Side-chain edits in a nanobody against a PABS domain-containing protein

The target was a PABS domain-containing protein from Candidatus Pelagibacteraceae, possibly a single domain of it: MQCIWGDAFESIKSANEDTYDQIFIDLNDDQFCIDLAAKNMDSLVRILKPKGVITAQVGSQDKKPQQVENWLNVFNHYFGNTNLSRVYIPSFDCSWNFSSSINH

The starting nanobody, numbered sequentially rather than by an antibody scheme, was: QVQLAESGGGLVQPGGSLRLSCSASGGELSKLPLGWYRQAPGKQRELVASIRKKSSGGTNYADSVKGRFTISRDNVEKRVYLEMNNLKPEDTAVYYCNALEGTEAYWGQGTQVTVSS

Folding the sequences together gives this model.
């Protein structure tokens, strides 16, 4: 998903709590998009059901290691348990990381 | 920019208690997630406890400290606390106060907690 400004975050803020079983975040590696999503993490936690799963593409540790680490710190802060997966993407000749966390 | 300073560390016997305090200045701290992390020698820094901003509420604890540690915040005095009870030797570490703004993490200098066996 490309970063969608305004409409997506307004929908997240107005959605009912405990509504979704899963949330998947697929943002480009633009730091502005990542920061905006991180600043809205309280809203994402609110709309995710207890025991719901949030998964994010957190970027390439080969290209932007500090950005990946910062993103993972956010998930660890909110959930305490974060599973990191690394996927090699042959068409881009690089690795990408995915994190998954379970809401309480 | 947010600046954090920890205090309250020290040497304590197993089974003892400590209360850590973190003072904060700069930024709108009441609107930021806050937490305590710790780092034992030779280990990676790990989350101990976190507390969400006041409006959303909620806390999270590492499994190893649940039932023994309590995080709290005072938004008026711009402080975050960690009440540590029934301390064990494995709790020995440098404890860091943390605040998040977006993906940017702010850290204090750390306060040493030593639980002697």
């Amino acid at each position: 998903m490309q970063c969608i400004w305004g409409d997506a975050f307004e929908s997240i803020k107005s959605a009912n709590e405990d509504t979704y079983d899963q949330i998947f975040i697929d943002l480009n590696d633009d730091q502005f998009c990542i920061d905006l999503a991180a600043k809205n993490m309280d809203s994402l936690v609110r709309i995710l059901k207890p025991k719901g799963v949030i998964t994010a593409q957190v970027g390439s540790q080969d290209k932007k290691p500090q950005q990946v680490e910062n993103w993972l710190n956010v998930f660890n802060h909110y959930f305490g348990n974060t599973n990191l997966s690394r996927v090699y993407i042959p068409s881009f000749d690089c690795s990408w990381n995915f994190s998954s966390s379970i809401n309480h | 920019q947010v600046q954090l300073a920890e205090s309250g560390g020290g040497l304590v016997q197993p089974g003892g208690s400590l209360r850590l305090s973190c003072s904060a200045s700069g930024g709108e701290l009441s609107k930021l997630p806050l937490g305590w992390y710790r780092q034992a020698p030779g280990k990676q820094r790990e989350l101990v406890a976190s507390i969400r901003k006041k409006s959303s509420g909620g806390t999270n604890y590492a499994d190893s400290v649940k039932g023994r540690f309590t995080i709290s915040r005072d938004n008026v005095e711009k402080r975050v606390y960690l009440e540590m009870n029934n301390l064990k030797p494995e709790d020995t570490a440098v404890y860091y106060c943390n605040a998040l703004e977006g993906t940017e993490a702010y850290w204090g200098q750390g306060t040493q907690v030593t639980v002697s066996s």

All structures and binding effects described here were predicted by computation, and none was measured.

In round 1, with P33F+E101S, the binder likely ranked below the starting design. The edits lay in the binding loops CDR1 and CDR3, respectively. Neither version could be placed reliably on the target, so contacts could not explain the difference. The starting design remained the running best.

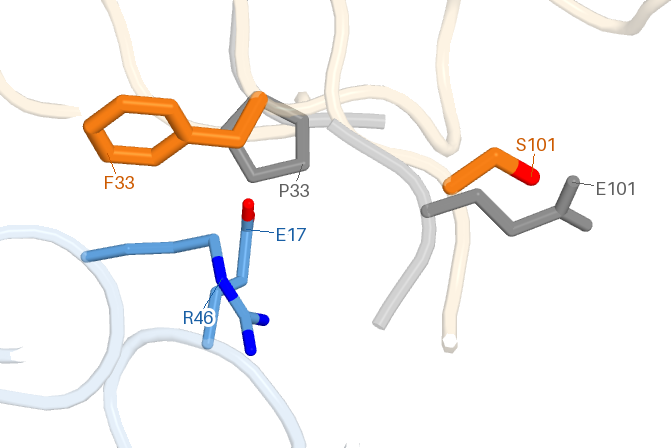
P33F+E101S, with the old binder laid onto the new pose, old side chains in gray, new ones in orange and target E17 and R46 in blue. Dashes in these pictures mark polar contacts in a single prediction; the text counts only contacts that most of the models share.

In round 2, the predicted consequence of T103F, in CDR3, was strengthened binding. The previously unplaced binder took up a defined position, with F103 against target I34, A38, Q67, N70, W71 and V74. The large aromatic ring probably filled a partly hydrophobic pocket between helices that the small, polar threonine could not. T103F was carried forward.

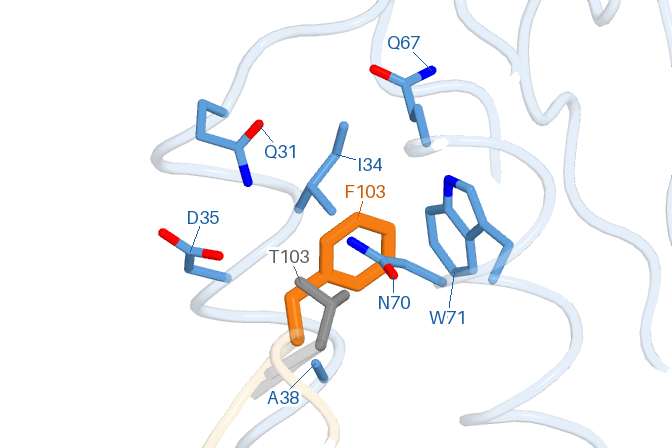
T103F with target Q31, I34, D35, A38, Q67, N70 and W71.

In the model for round 3, F103L appeared to leave the binder worse at binding the target. Without the ring in the pocket, its placement became uncertain again. Leucine is hydrophobic but smaller and not flat, which suggested that hydrophobicity alone was insufficient. F103 stayed.

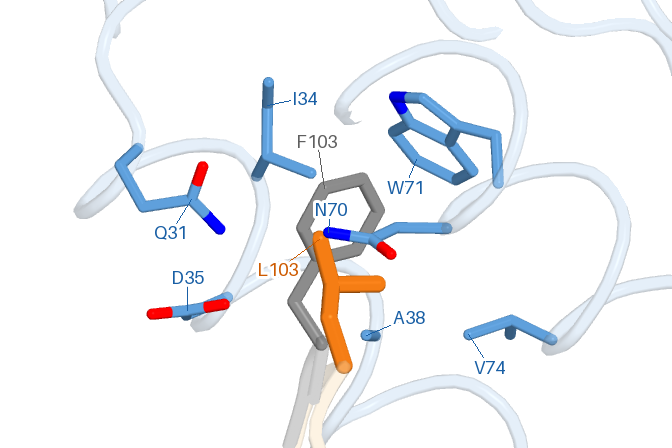
F103L with target residues including I34, A38, N70, W71 and V74.

Applied in round 4, P33G+E101D was predicted to be beneficial for binding. Binder P33 had rested against target Y78, whereas G33 only grazed target H77. Neither acidic side chain at binder position 101 made a lasting contact, but binder A105 gained packing against target N73. Replacing rigid proline with flexible glycine may have let the loops settle differently, although neither edit could be credited alone. Both joined the running best.

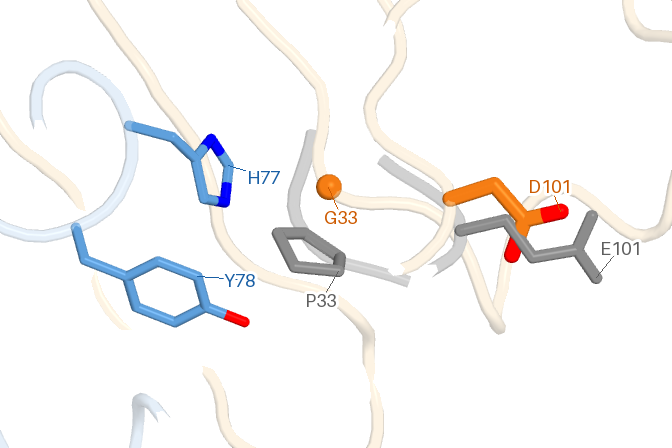
P33G+E101D with target H77 and Y78.

Bearing L34M+L100Y in round 5, the binder was expected to bind far less strongly. Its L34, in CDR1, had brushed target H77, while its L100, in CDR3, had lain against target V74 and H77. After the edits, no dependable placement emerged. Tyrosine may have been too bulky for the space around position 100, but the methionine could also have contributed. The pair was dropped.

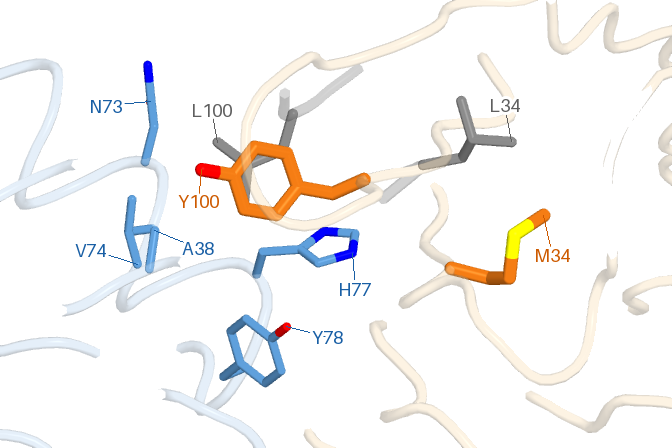
L34M+L100Y with target A38, N73, V74, H77 and Y78.

With S56G+F103L in round 6, the binder likely ranked far below the running best. In CDR2, S56 had contacted and hydrogen-bonded to target D42, and glycine kept no steady contact. Binder L103 still met target I34, A38, N70 and W71 but missed Q67 and V74. Packing against target G80 and N73 also disappeared, although binder K53 gained a hydrogen bond to the backbone of target K39. Since F103L had already been unfavorable alone, the cost of S56G remained unclear. Neither edit was kept.

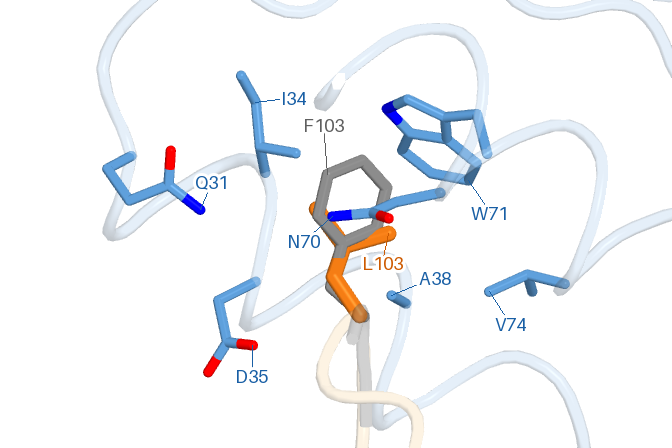
F103L with target Q31, I34, D35, A38, N70, W71 and V74.

In round 7, the computed consequence of L34I was greatly weakened binding. Both isomers made only glancing contact with target H77, and the differences arose elsewhere. Binder L47 and N60, in the framework, left target G80, and N60 lost its hydrogen bond to the target H77 backbone. New contacts did not compensate: binder R52 with target V45, binder N60 with target F79, and a salt bridge from binder K53 to target D42. Isoleucine branches closer to the backbone than leucine and may have disturbed the binder's own packing. L34 was retained.

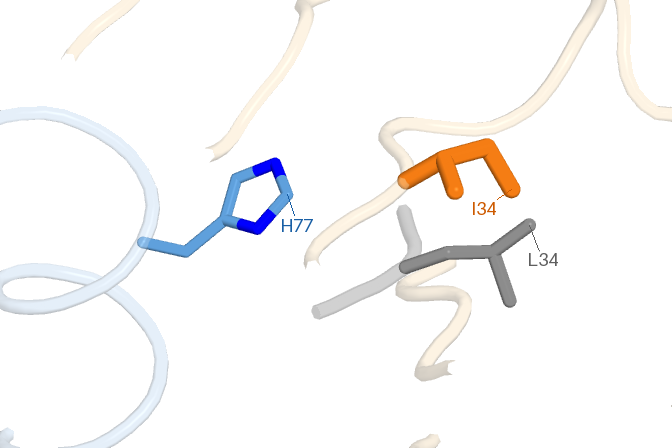
L34I with target H77.

As modelled in round 8, S50G appeared to leave the binder far worse at binding. This CDR2 serine had sat against target H77 and hydrogen-bonded to its backbone. Glycine, with no side chain, lost both interactions and gained nothing elsewhere. The small hydroxyl-bearing side chain thus seemed to be an important anchor, and S50 stayed.

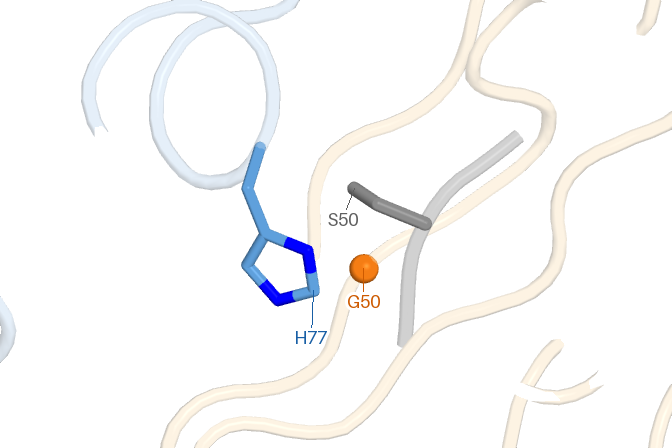
S50G with target H77.

Applied in round 9, L34H was predicted to be roughly neutral for binding. Histidine skimmed target H77 as leucine had, and binder K53 gained a salt bridge to target D42. Tolerance of histidine but not isoleucine suggested that shape near the backbone mattered more here than hydrophobicity. With no clear gain, the running best kept L34.

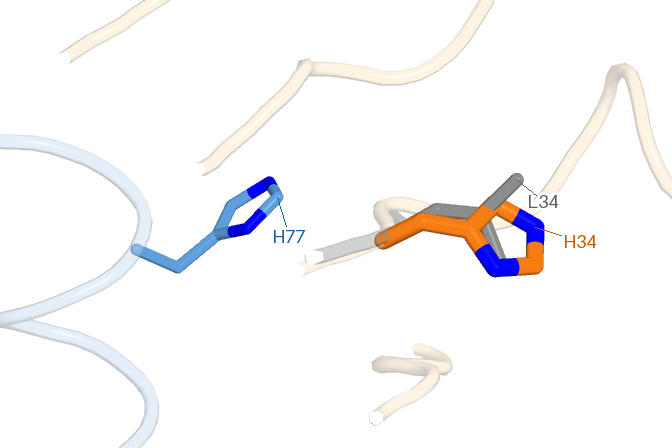
L34H with target H77.

Bearing E104Y in round 10, the binder was predicted to bind more strongly. The CDR3 glutamate had scarcely reached target N70, whereas tyrosine lay against target D35 and hydrogen-bonded to both D35 and Q31. Binder K53 formed the salt bridge to target D42, while binder F103 lost contact with target V74. Tyrosine is uncharged and can donate a hydrogen bond, which probably suited the neighboring aspartate better than another negative charge. E104Y was carried forward.

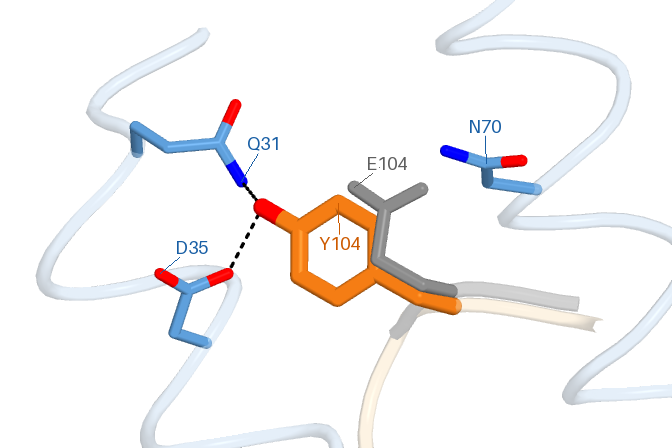
E104Y with target Q31, D35 and N70.

With F103V in round 11, the binder likely ranked far below the new running best. Phenylalanine had contacted target I34, A38, Q67, N70 and W71, but valine reached only I34 and V74. Its CDR3 neighbors suffered too: L100 left target V74, A105 left target N73, and Y104 lost its hydrogen bond to target Q31. The ring apparently helped position the loop as well as fill the pocket, and it was retained.

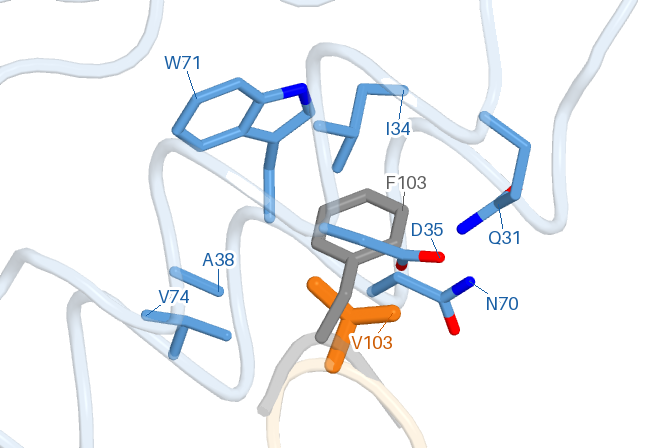
F103V with target residues including I34, A38, N70, W71 and V74.

In round 12, the predicted consequence of R52S+Y104F was much weaker binding. In CDR2, R52 had leaned on target Y78, whereas serine only brushed target D42. Binder F104, lacking the tyrosine hydroxyl, lost the hydrogen bonds to target Q31 and D35 and held no stable contact. Target D42 also lost its salt bridge to binder K53 and its hydrogen bond to binder S56, and binder L47 left target G80. Either edit could have driven the decline, and both were discarded.

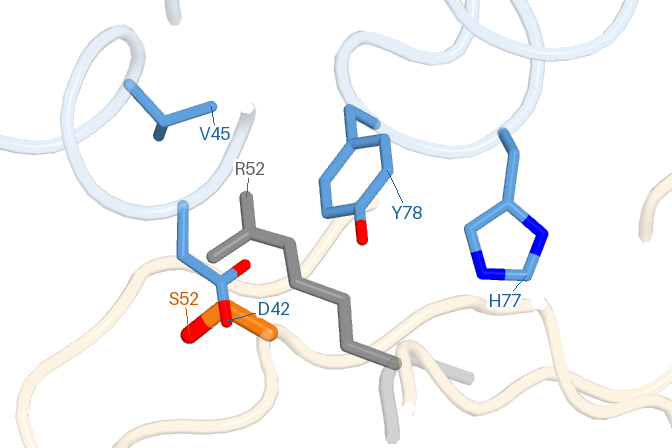
R52S with target D42, V45, H77 and Y78.

In the model for round 13, K53F+Y104S appeared to make the binder far worse at binding. Phenylalanine at position 53, in CDR2, exchanged the salt bridge to target D42 for a faint contact with target Y78. Binder S104 no longer engaged target Q31 or D35, and binder S56 also parted from D42. New packing by binder K54, L100 and F103, on target D42, N73 and V74 respectively, did not compensate. Together with round 12, this suggested that position 104 needed both a hydroxyl and the reach to deliver it, though neither round isolated that position. The running best was unchanged.

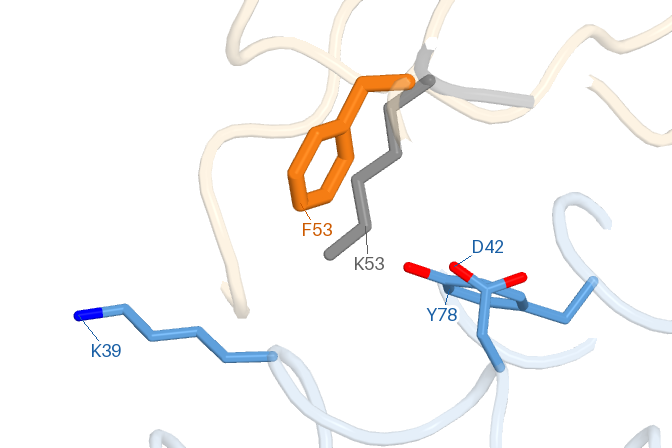
K53F with target K39, D42 and Y78.

Applied in round 14, F103M was predicted to be highly detrimental to binding. Methionine kept target I34 and N70 and added D35, to which its backbone hydrogen-bonded, but gave up A38, Q67 and W71. Binder Y104 lost its own hydrogen bond to D35, binder L100 shifted from target V74 to N73, and binder L47 left target G80. A flexible chain seemed a poor substitute for a rigid ring, and the edit was dropped.

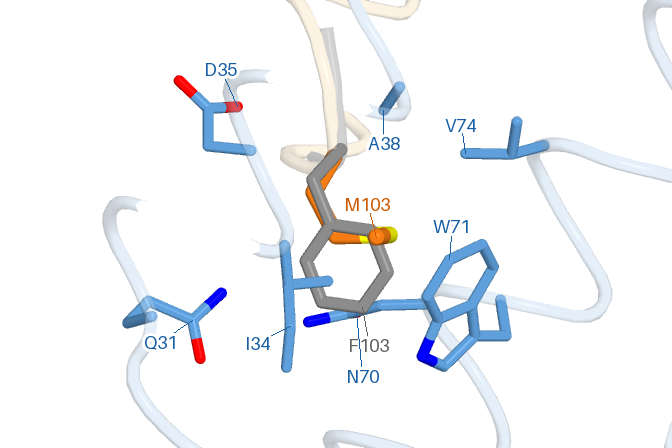
F103M with target residues including I34, D35, A38, N70 and W71.

Bearing F103Y in round 15, the binder was expected to bind less strongly. Tyrosine preserved most of the pocket contacts, trading target A38 for D35. It hydrogen-bonded to the backbone of target Q67 and, through its own backbone, to D35. Binder L100 also reached target N73, but binder Y104 lost its hydrogen bonds to target Q31 and D35. Accommodating the extra hydroxyl may have shifted the loop at its neighbor's expense. The predicted loss was smaller than with valine or methionine, consistent with a preference for a ring, but F103 stayed.

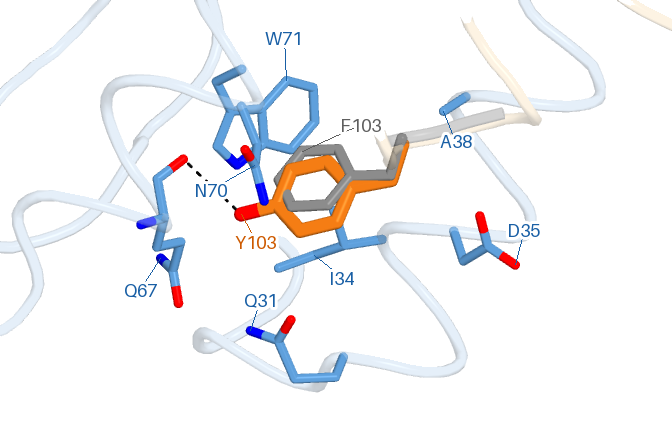
F103Y with target Q31, I34, D35, A38, Q67, N70 and W71.

With G102R in round 16, the binder likely ranked below the running best. This CDR3 glycine had lightly contacted target A38, K39 and V74, and arginine managed only slight contact with A38 and V74. Binder F103 lost target A38, binder Y104 lost its hydrogen bond to target D35, and binder N60 moved from target G80 to target H104. The long side chain probably crowded the loop or restricted a shape that glycine allowed. The edit was not kept.

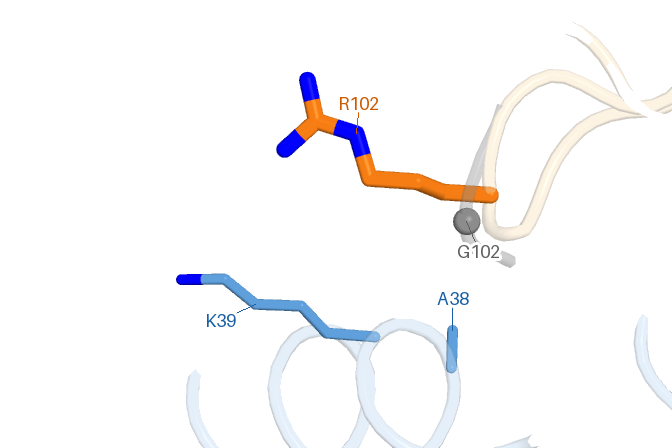
G102R with target A38 and K39.

The best design overall came from round 10 and carried P33G+E101D+T103F+E104Y. It was predicted to bind far better than the starting nanobody, with moderate confidence in the modelled interface.

Its sequence was: QVQLAESGGGLVQPGGSLRLSCSASGGELSKLGLGWYRQAPGKQRELVASIRKKSSGGTNYADSVKGRFTISRDNVEKRVYLEMNNLKPEDTAVYYCNALDGFYAYWGQGTQVTVSS

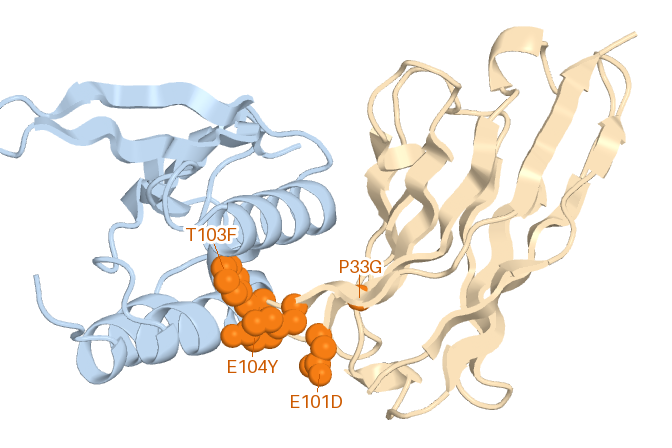
The final complex, with the target in pale blue, the binder in pale orange and the side chains that differ from the start as orange spheres.

The predictions favored a binder that set CDR3 against the target's helices. Binder position 103 did best with phenylalanine, among target I34, A38, Q67, N70 and W71, and position 104 with tyrosine, hydrogen-bonding to target Q31 and D35. Nonpolar binder L100 and A105 extended the packing to target V74, H77 and N73. In CDR2, the favored arrangement had a serine at 50 for the target H77 backbone, a long arginine at 52 against target Y78, and a positive charge at 53 and a hydroxyl at 56 for target D42. Framework L47 and N60 covered target G80, with N60 also bonding to the backbone of target H77 and Y78. Binder G33 and D101 were supported only as a pair.

The predictions argued against smaller, flexible or hydroxylated replacements for binder F103, and against glycine at 50, isoleucine at 34 and arginine at 102. Replacing binder R52, K53, S56, L100 or Y104 was also unfavorable, though each was tested only alongside another edit. Overall, they favored adding contacts where the F103 ring and the existing hydrogen bonds stayed in place.